# Antibody Variants Against a Transposase

The target was a transposase, or possibly one domain of it: MGPEQASELQRRYARRAGPIGLTVEELDFEHFPAKNGFPGIPVKAWIRFPNCAELVDGEVYAWTAKAVEVTWKDGPVTYRTWVWSSAVTRREEMMDRNLGERVKRDSNTE

The starting antibody Fv, with heavy (HC) and light (LC) chains each numbered sequentially, was: VH: QVQLVQSGAEVKKPGSSVKVSCKASGYTFTSYNINWVRQAPGQGLEWMGEINPYNGNTYYNEKFKAKATITADKSTSTAYMELSSLRSEDTAVYYCARDGDFDQSAMDYWGQGTTVTVSS VL: DIQMTQSPSSLSASVGDRVTITCRASQDIKGYLNWYQQKPGKAPKLLIYYADKLQSGVPSRFSGSGSGTDFTFTISSLQPEDIATYFCQQSLQHPLTFGGGTKVEIK

The predicted pose of the binder on its target:
């Protein structure tokens, strides 16, 4: 097993320990109340794990003025965690499934 | 096309109440919060509060918490704001405005405004 | 509460002039600053969100810049239809707050 494969195995192990999300104190829902939306907004998001970070493809159903709850899958497991808004960007996908659904907007990652 | 249509102008006596409506169309009503903003004559804009129509949660500017009651009706895609115990200083134009998504924290569409005049 | 101090309160300029309006927040709001245009008798209209993002359908002569506490709104070449009052607004935290407004007139 080469160094690259060993490093990938270490990253997978860290991801199994689960993501590290924002704390209740950091979120401060009293001053930054959560908003919801459906259907989910497709995003890319940096997710922190104990010993690594990964850029995941996920969806957003909840957010505040400063933070976003990202939902994503890793195999059969569905994860959900809060990250800062700056860690999240839209995937450039059209999500208009009926009249009045969300439309694509300019992404601040470009 | 997103549209917010508000109820018509109101003339009220002090001590009465008024309920302003804001009917949404052209989008999924429960997917976006609705804000209420007031503008007294010749004055600037003041945020009064907002509602998440998905779950009914409301958030008030403390200045208006005893004055305003914000509600929403999912079945009619309509938000409401009721002002109680009206006084002459409540004379203003009242706007509803929709929030954007997580990456557009801004009021992206506005109703036409409802003028409420409180006179003795 | 986050106070938004906007200046000037009014200005007069000629068609084609570059117009600059400033907005200062009483605390760090990162980029959570929006700009609205309000013409007489009309509802406000969103022009710029997140400090420098141009809203769809807004002419490119409008722009914004800044972060933290100091923000600038610019009209690169003033047009007759730009006569309006302009407001900044912080969207970081409740209560949401607006600047006092800048009334722009043509000389």

All structures and binding effects here were computed, so experiments might show something different.

## Mutant 1

HC Thr28Trp in CDR-H1 was paired with HC Asp99Tyr in CDR-H3. The threonine had grazed target Glu101, and the aspartate had formed a salt bridge with target Lys35.

Predicted binding improved over the starting antibody, making this mutant the template for further swaps. Trp28 brushed target Phe38, while Tyr99 lay against Lys35, suggesting that a ring along the lysine's hydrocarbon stem could stand in for charge pairing.

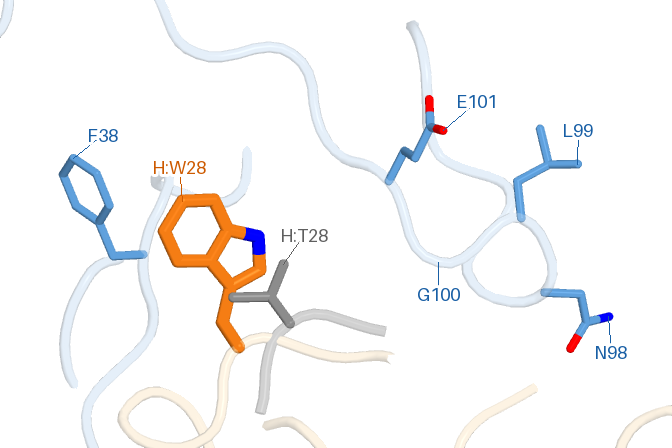
HC Thr28Trp near target Phe38 and Glu101, with the old side chain gray, the new one orange and target residues blue. In every panel, a dashed line is a polar contact in that particular model; some don't hold up in repeat predictions, and the text doesn't count them.

## Mutant 2

HC Asp101Gly and Asp103Pro came with LC Gln93Tyr. Both aspartates had paired with target Arg90, Asp101 also with Arg102, and the glutamine had touched target Phe32.

With these swaps, modelled binding was far weaker than for the template. No reliable pose emerged, plausibly because the arginines lost their acidic partners.

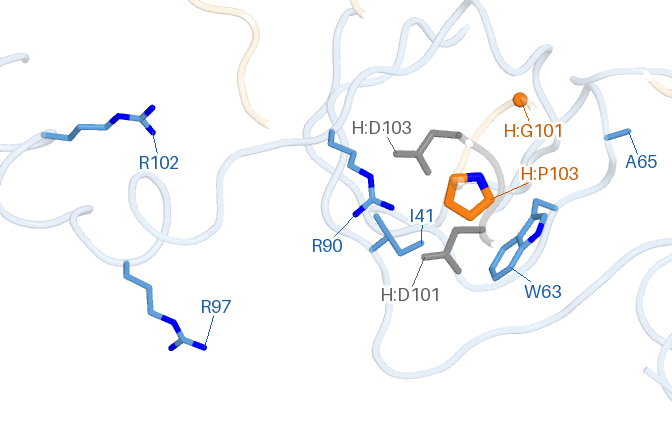
HC Asp101Gly and Asp103Pro near target Arg90, Arg97 and Arg102.

## Mutant 3

HC Tyr59Leu and LC Gln93Arg replaced residues resting on target Pro33 and Phe32, respectively.

Predicted engagement waned sharply, leaving the binding geometry uncertain. Aromatic rings stack well on proline, so losing Tyr59 may have contributed.

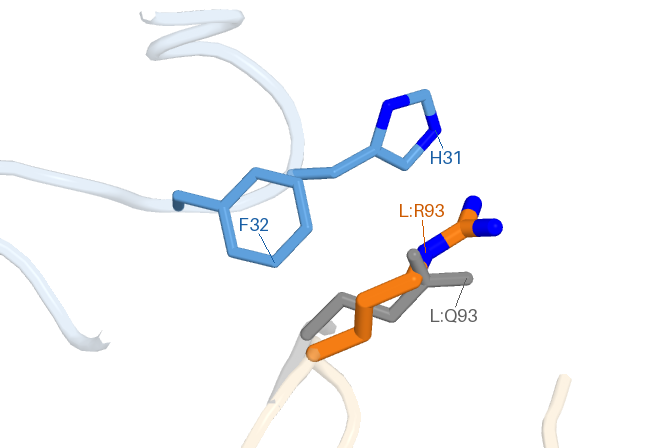
LC Gln93Arg beside target His31 and Phe32.

## Mutant 4

HC Asp103Leu and Gln104Met altered neighbors in CDR-H3. The aspartate had bridged to target Arg90; the glutamine had no steady partner.

Relative to the template, the pair greatly weakened the computed association. No dependable pose was found, and leucine's inability to balance the arginine's charge was the likelier cause.

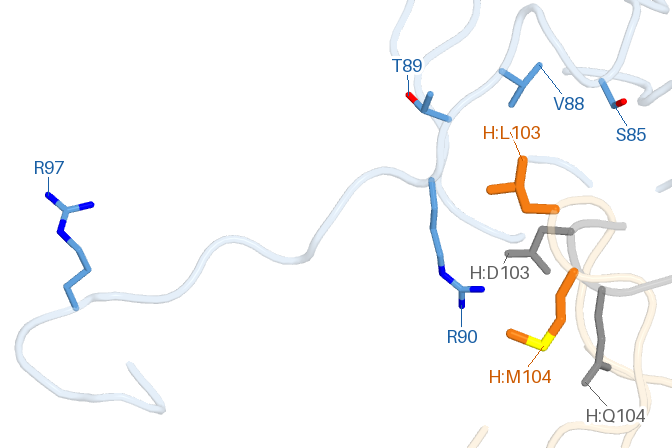
HC Asp103Leu and Gln104Met near target Val88, Arg90 and Arg97.

## Mutant 5

LC Lys30Asp, Gln93Asn and His94Ile were combined. Lys30, in CDR-L1, lacked steady contacts. In CDR-L3, Gln93 had touched target Phe32, while His94 had met target His31 and Pro33.

The swaps made predicted binding stronger, and the mutant became the template. Asp30 found no partner, Asn93 touched both His31 and Phe32, and Ile94 kept the histidine's contacts, including a backbone hydrogen bond to His31. A snugger fit against this loop may have helped, though distant contacts also shifted.

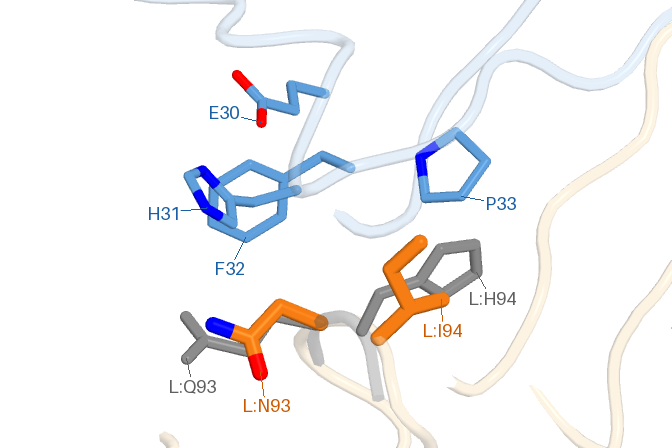
LC Gln93Asn and His94Ile along target His31, Phe32 and Pro33.

## Mutant 6

HC Trp28Gln and Tyr32Arg changed CDR-H1. The tryptophan had come to lie against target Pro39, Arg97 and Leu99, and the tyrosine against Arg97.

Affinity was predicted to fall. Gln28 only skimmed target Phe38 and Pro39, and Arg32 only target Asn36. Flexible polar side chains seemingly replaced the broad rings poorly, and Arg97 may have repelled the new arginine.

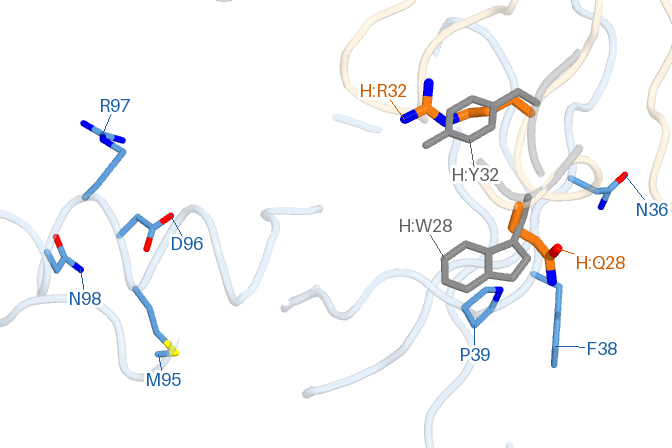
HC Trp28Gln and Tyr32Arg near target Asn36, Phe38, Pro39 and Arg97.

## Mutant 7

HC Tyr54Phe, Tyr59Asn and Asp103Asn replaced residues contacting target Asn36, Pro33 and Arg90, respectively.

For this mutant, binding probably deteriorated severely, and the model could not place it reliably. Asparagine keeps aspartate's shape without its charge, implicating the Arg90 salt bridge, although the ring at HC 59 disappeared too.

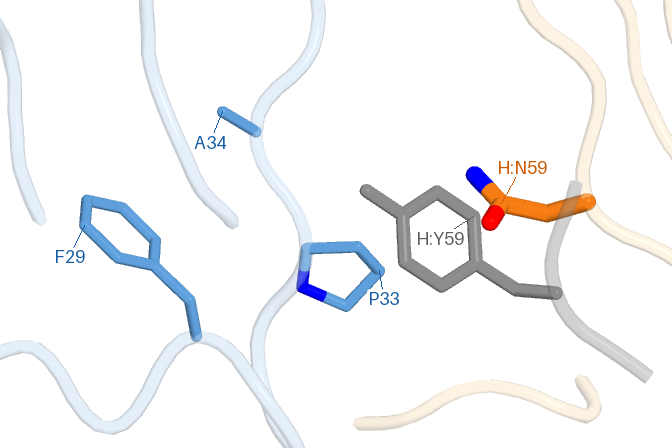
HC Tyr59Asn near target Phe29, Pro33 and Ala34.

## Mutant 8

HC Asp101Asn accompanied LC Tyr32Asp. The aspartate had paired with target Arg90 and Arg97; the tyrosine had covered target Ala65 and Lys66, hydrogen-bonding to the Ala65 backbone.

With both swaps, expected binding was much weaker than the template's. The pose was unresolved, and either the lost charge or the lost ring could have been responsible.

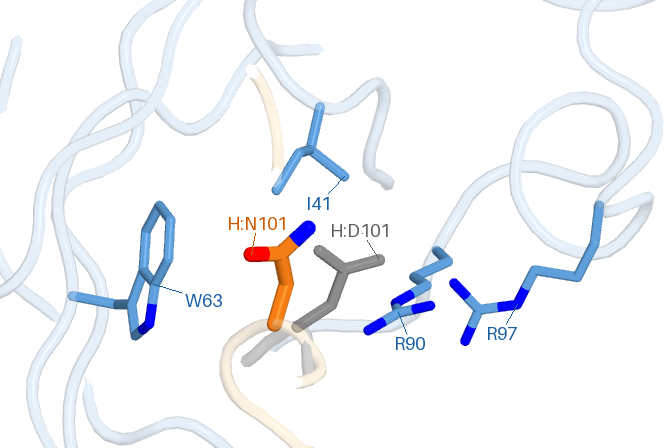
HC Asp101Asn near target Ile41, Arg90 and Arg97.

## Mutant 9

HC Asn52Asp was joined by LC Ser91Ala. The CDR-H2 asparagine had hydrogen-bonded to target Asn36 and the Ala34 backbone, while the serine had scarcely reached target Ala65.

Modelled engagement dropped steeply, with no trustworthy pose. Aspartate lacks asparagine's hydrogen-bond donor, which this loop may have needed.

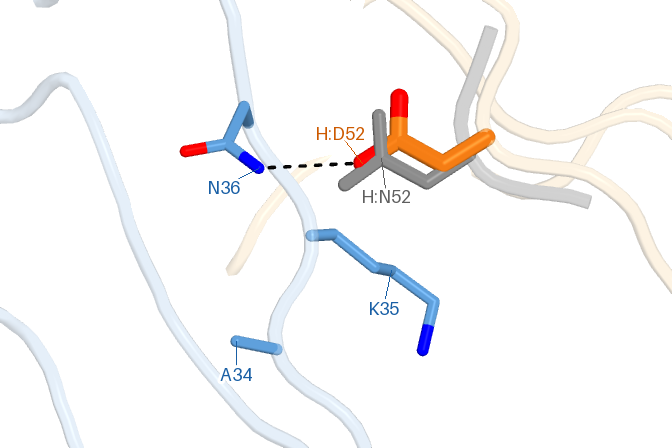
HC Asn52Asp beside target Ala34, Lys35 and Asn36.

## Mutant 10

HC Tyr27Glu, HC Tyr54Lys and LC Tyr32Ser replaced tyrosines touching target Asn98, Asn36 and the Ala65–Lys66 stretch, respectively.

Together they markedly weakened the predicted association. No pose was convincing, perhaps because so much aromatic surface vanished at once.

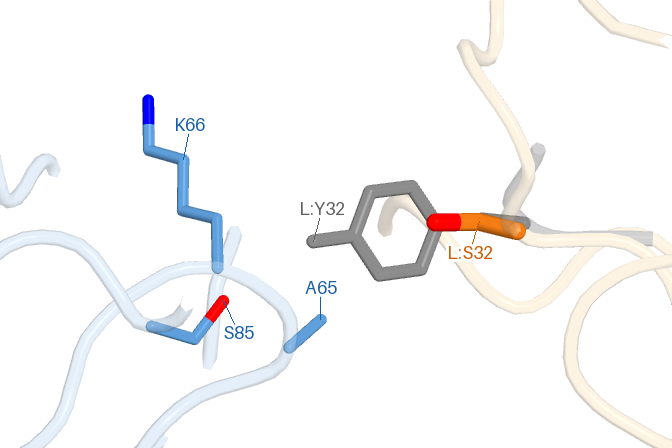
LC Tyr32Ser near target Ala65, Lys66 and Ser85.

## Mutant 11

HC Tyr54His came with HC Phe102Tyr. The tyrosine had touched target Asn36, and the phenylalanine had occupied a largely hydrophobic pocket formed by target Ile41, Val43, Trp63, Val68, Val88 and Arg90.

The pair made computed binding far weaker. His54 still met Asn36, but Tyr102 lost Val43 and Arg90. The pocket probably tolerated a hydroxyl poorly.

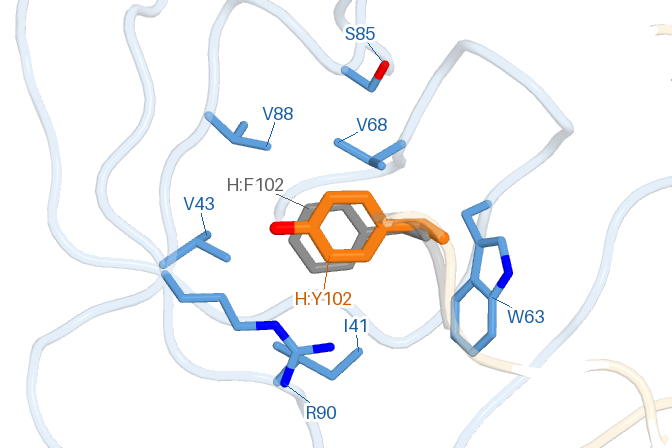
HC Phe102Tyr among target Ile41, Val43, Trp63, Val68 and Val88.

## Mutant 12

HC Tyr27Lys was paired with HC Met107Leu. The tyrosine had touched target Asn98; the CDR-H3 methionine had no lasting target contact.

Predicted affinity rose, and this mutant became the template. Neither new residue held a steady contact, so any benefit was presumably indirect. Elsewhere, HC Asn33 gained a hydrogen bond to the target's Ala34 backbone and HC Gly100 one to target Trp63, while HC Trp28 left target Pro39 and Leu99.

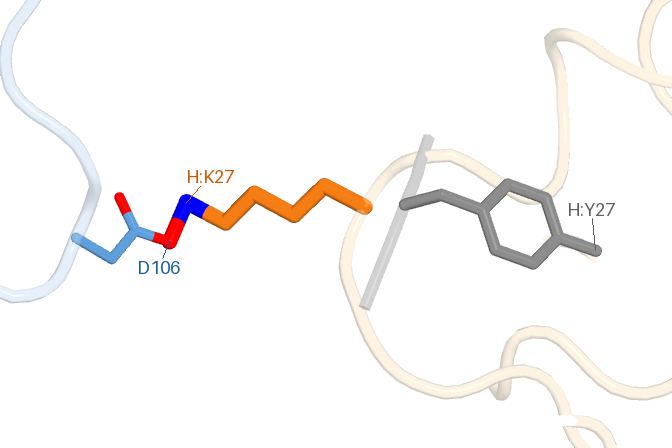
HC Tyr27Lys near target Asp106, with the old binder laid onto the new pose.

## Mutant 13

HC Tyr32Arg and Phe102Gly removed rings that had lain against target Arg97 and in the hydrophobic pocket, respectively.

For this mutant, binding probably worsened greatly, and its placement was uncertain. Glycine would leave the pocket empty, though Arg32 had already appeared in a weaker mutant.

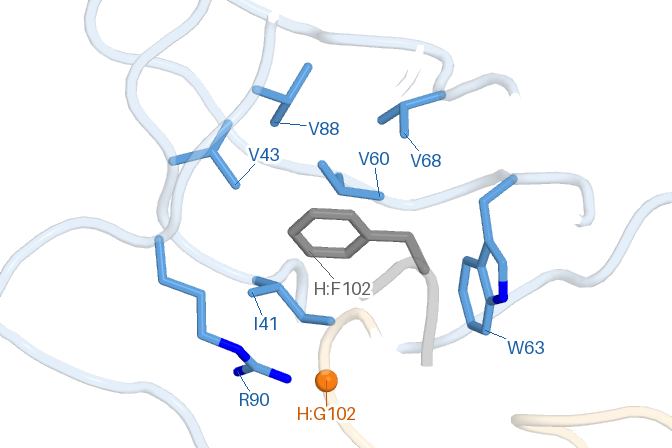
HC Phe102Gly near target Ile41, Val43, Trp63 and Val68, with the mutant laid onto the template's pose.

## Mutant 14

HC Phe102Ile and Asp103Tyr accompanied LC Leu92Trp. The old residues had contacted the pocket, target Arg90, and target Phe32 and Lys66, respectively.

With these swaps, predicted binding fell far below the template's, without a credible pose. Branched isoleucine may have filled the pocket poorly, and the Asp103 charge was again missing.

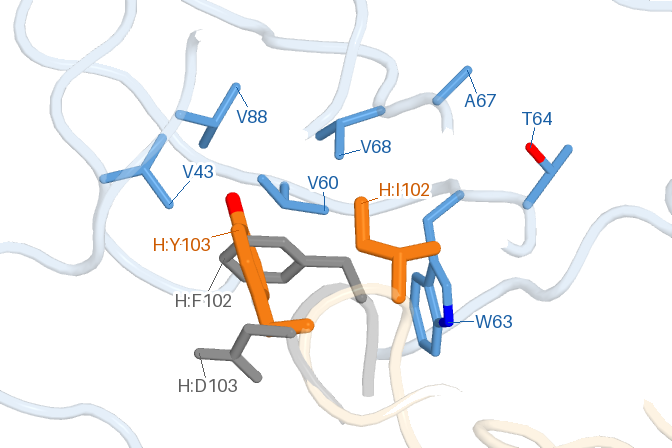
HC Phe102Ile and Asp103Tyr near target Val43, Trp63 and Val88, with the mutant laid onto the template's pose.

## Mutant 15

HC Tyr99Glu, Asp101Ser and Asp103Glu reworked CDR-H3. Tyr99 had rested on target Lys35, both aspartates had bridged to target Arg90, and Asp101 also to Arg97.

Computed engagement waned considerably. Glu99 paired with Lys35 and Glu103 with Arg90, but Ser101 merely touched target Trp63, and HC Phe102 lost target Val43. The glutamates apparently could not offset the loss of Asp101 and the Tyr99 ring.

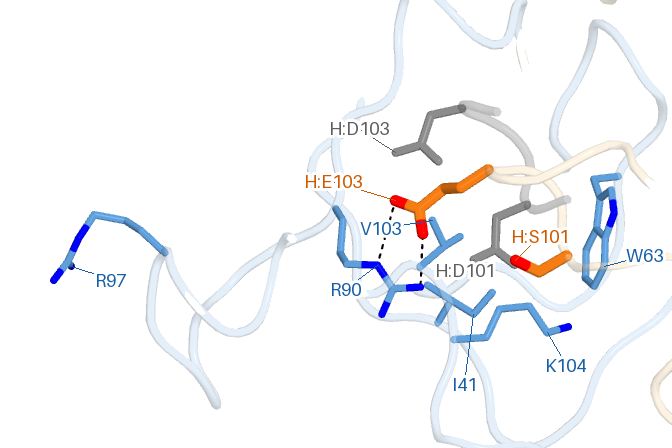
HC Asp101Ser and Asp103Glu near target Trp63, Arg90 and Arg97.

## Mutant 16

HC Tyr54Trp and Phe102Trp came with LC Ser91Gly. The tyrosine had touched target Asn36 and Phe38, the phenylalanine had filled the pocket, and the serine had grazed target Ala65.

Relative to the template, the swaps strengthened the predicted association and were carried forward. Trp54 and Gly91 kept their predecessors' contacts, while Trp102 reached target Ser85 and left Arg90. Larger rings plausibly fitted better, though no swap was tested alone.

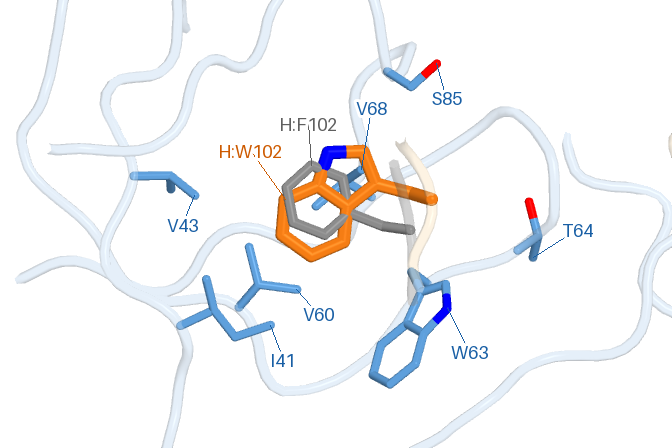
HC Phe102Trp among target Ile41, Val43, Val60, Trp63, Val68 and Ser85.

## Mutant 17

HC Asp101Glu joined LC Tyr32Phe and Ile94Leu. The aspartate had bridged to target Arg90 and Arg97, the tyrosine had covered target Ala65 and Lys66, and the isoleucine had met target His31 and Pro33.

These conservative swaps made modelled binding much weaker and left the pose undetermined. Side-chain length, branching or the tyrosine hydroxyl may have mattered.

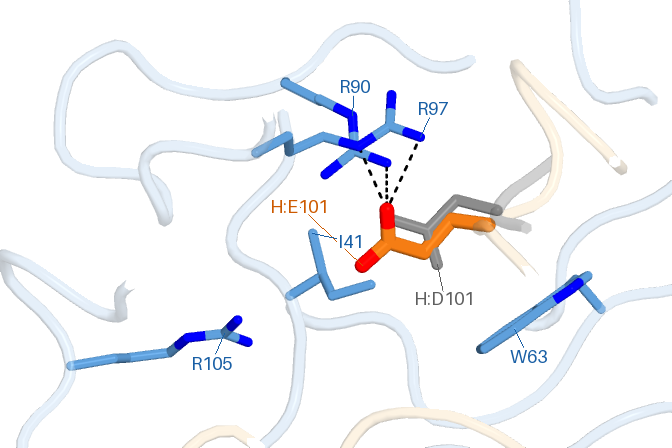
HC Asp101Glu near target Arg90, Arg97 and Arg105.

## What the Predictions Favored

Mutant 16 was the best design, confidently posed and predicted to bind far better than the start. It carried HC Tyr27Lys, Thr28Trp, Tyr54Trp, Asp99Tyr, Phe102Trp and Met107Leu, plus LC Lys30Asp, Ser91Gly, Gln93Asn and His94Ile.

Its sequence was: VH: QVQLVQSGAEVKKPGSSVKVSCKASGKWFTSYNINWVRQAPGQGLEWMGEINPWNGNTYYNEKFKAKATITADKSTSTAYMELSSLRSEDTAVYYCARYGDWDQSALDYWGQGTTVTVSS VL: DIQMTQSPSSLSASVGDRVTITCRASQDIDGYLNWYQQKPGKAPKLLIYYADKLQSGVPSRFSGSGSGTDFTFTISSLQPEDIATYFCQQGLNIPLTFGGGTKVEIK

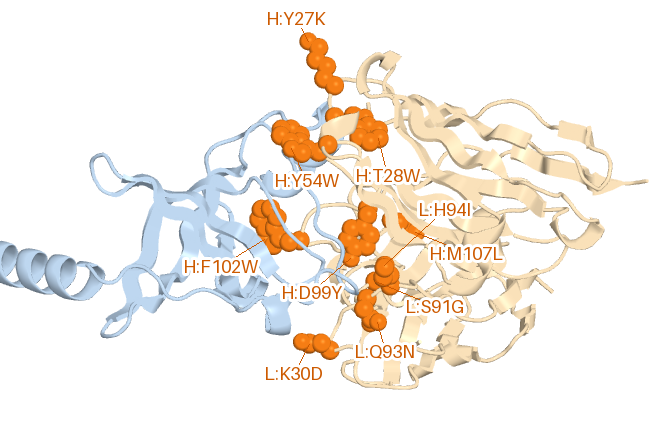
The final complex, with the target pale blue, the binder pale orange and side chains differing from the start as orange spheres.

Because swaps came in groups, individual preferences remained inferences. The predictions favored tryptophan or phenylalanine at HC 102 in the pocket around target Trp63, flanked by HC Asp101 and Asp103 facing target Arg90 and, for Asp101, Arg97.

Along the target's His31–Phe38 loop, they favored aromatic rings at HC 54, 59 and 99, a hydrogen-bonding amide at HC 52, and LC Asn93 and Ile94. HC Trp28 and Tyr32 suited the region around target Arg97 and Asn98, and LC Tyr32 suited target Ala65 and Lys66.

They disfavored mutants that altered either aspartate, even to glutamate, put glycine, isoleucine or tyrosine in the pocket, or replaced the tyrosines at HC 32, HC 59 or LC 32.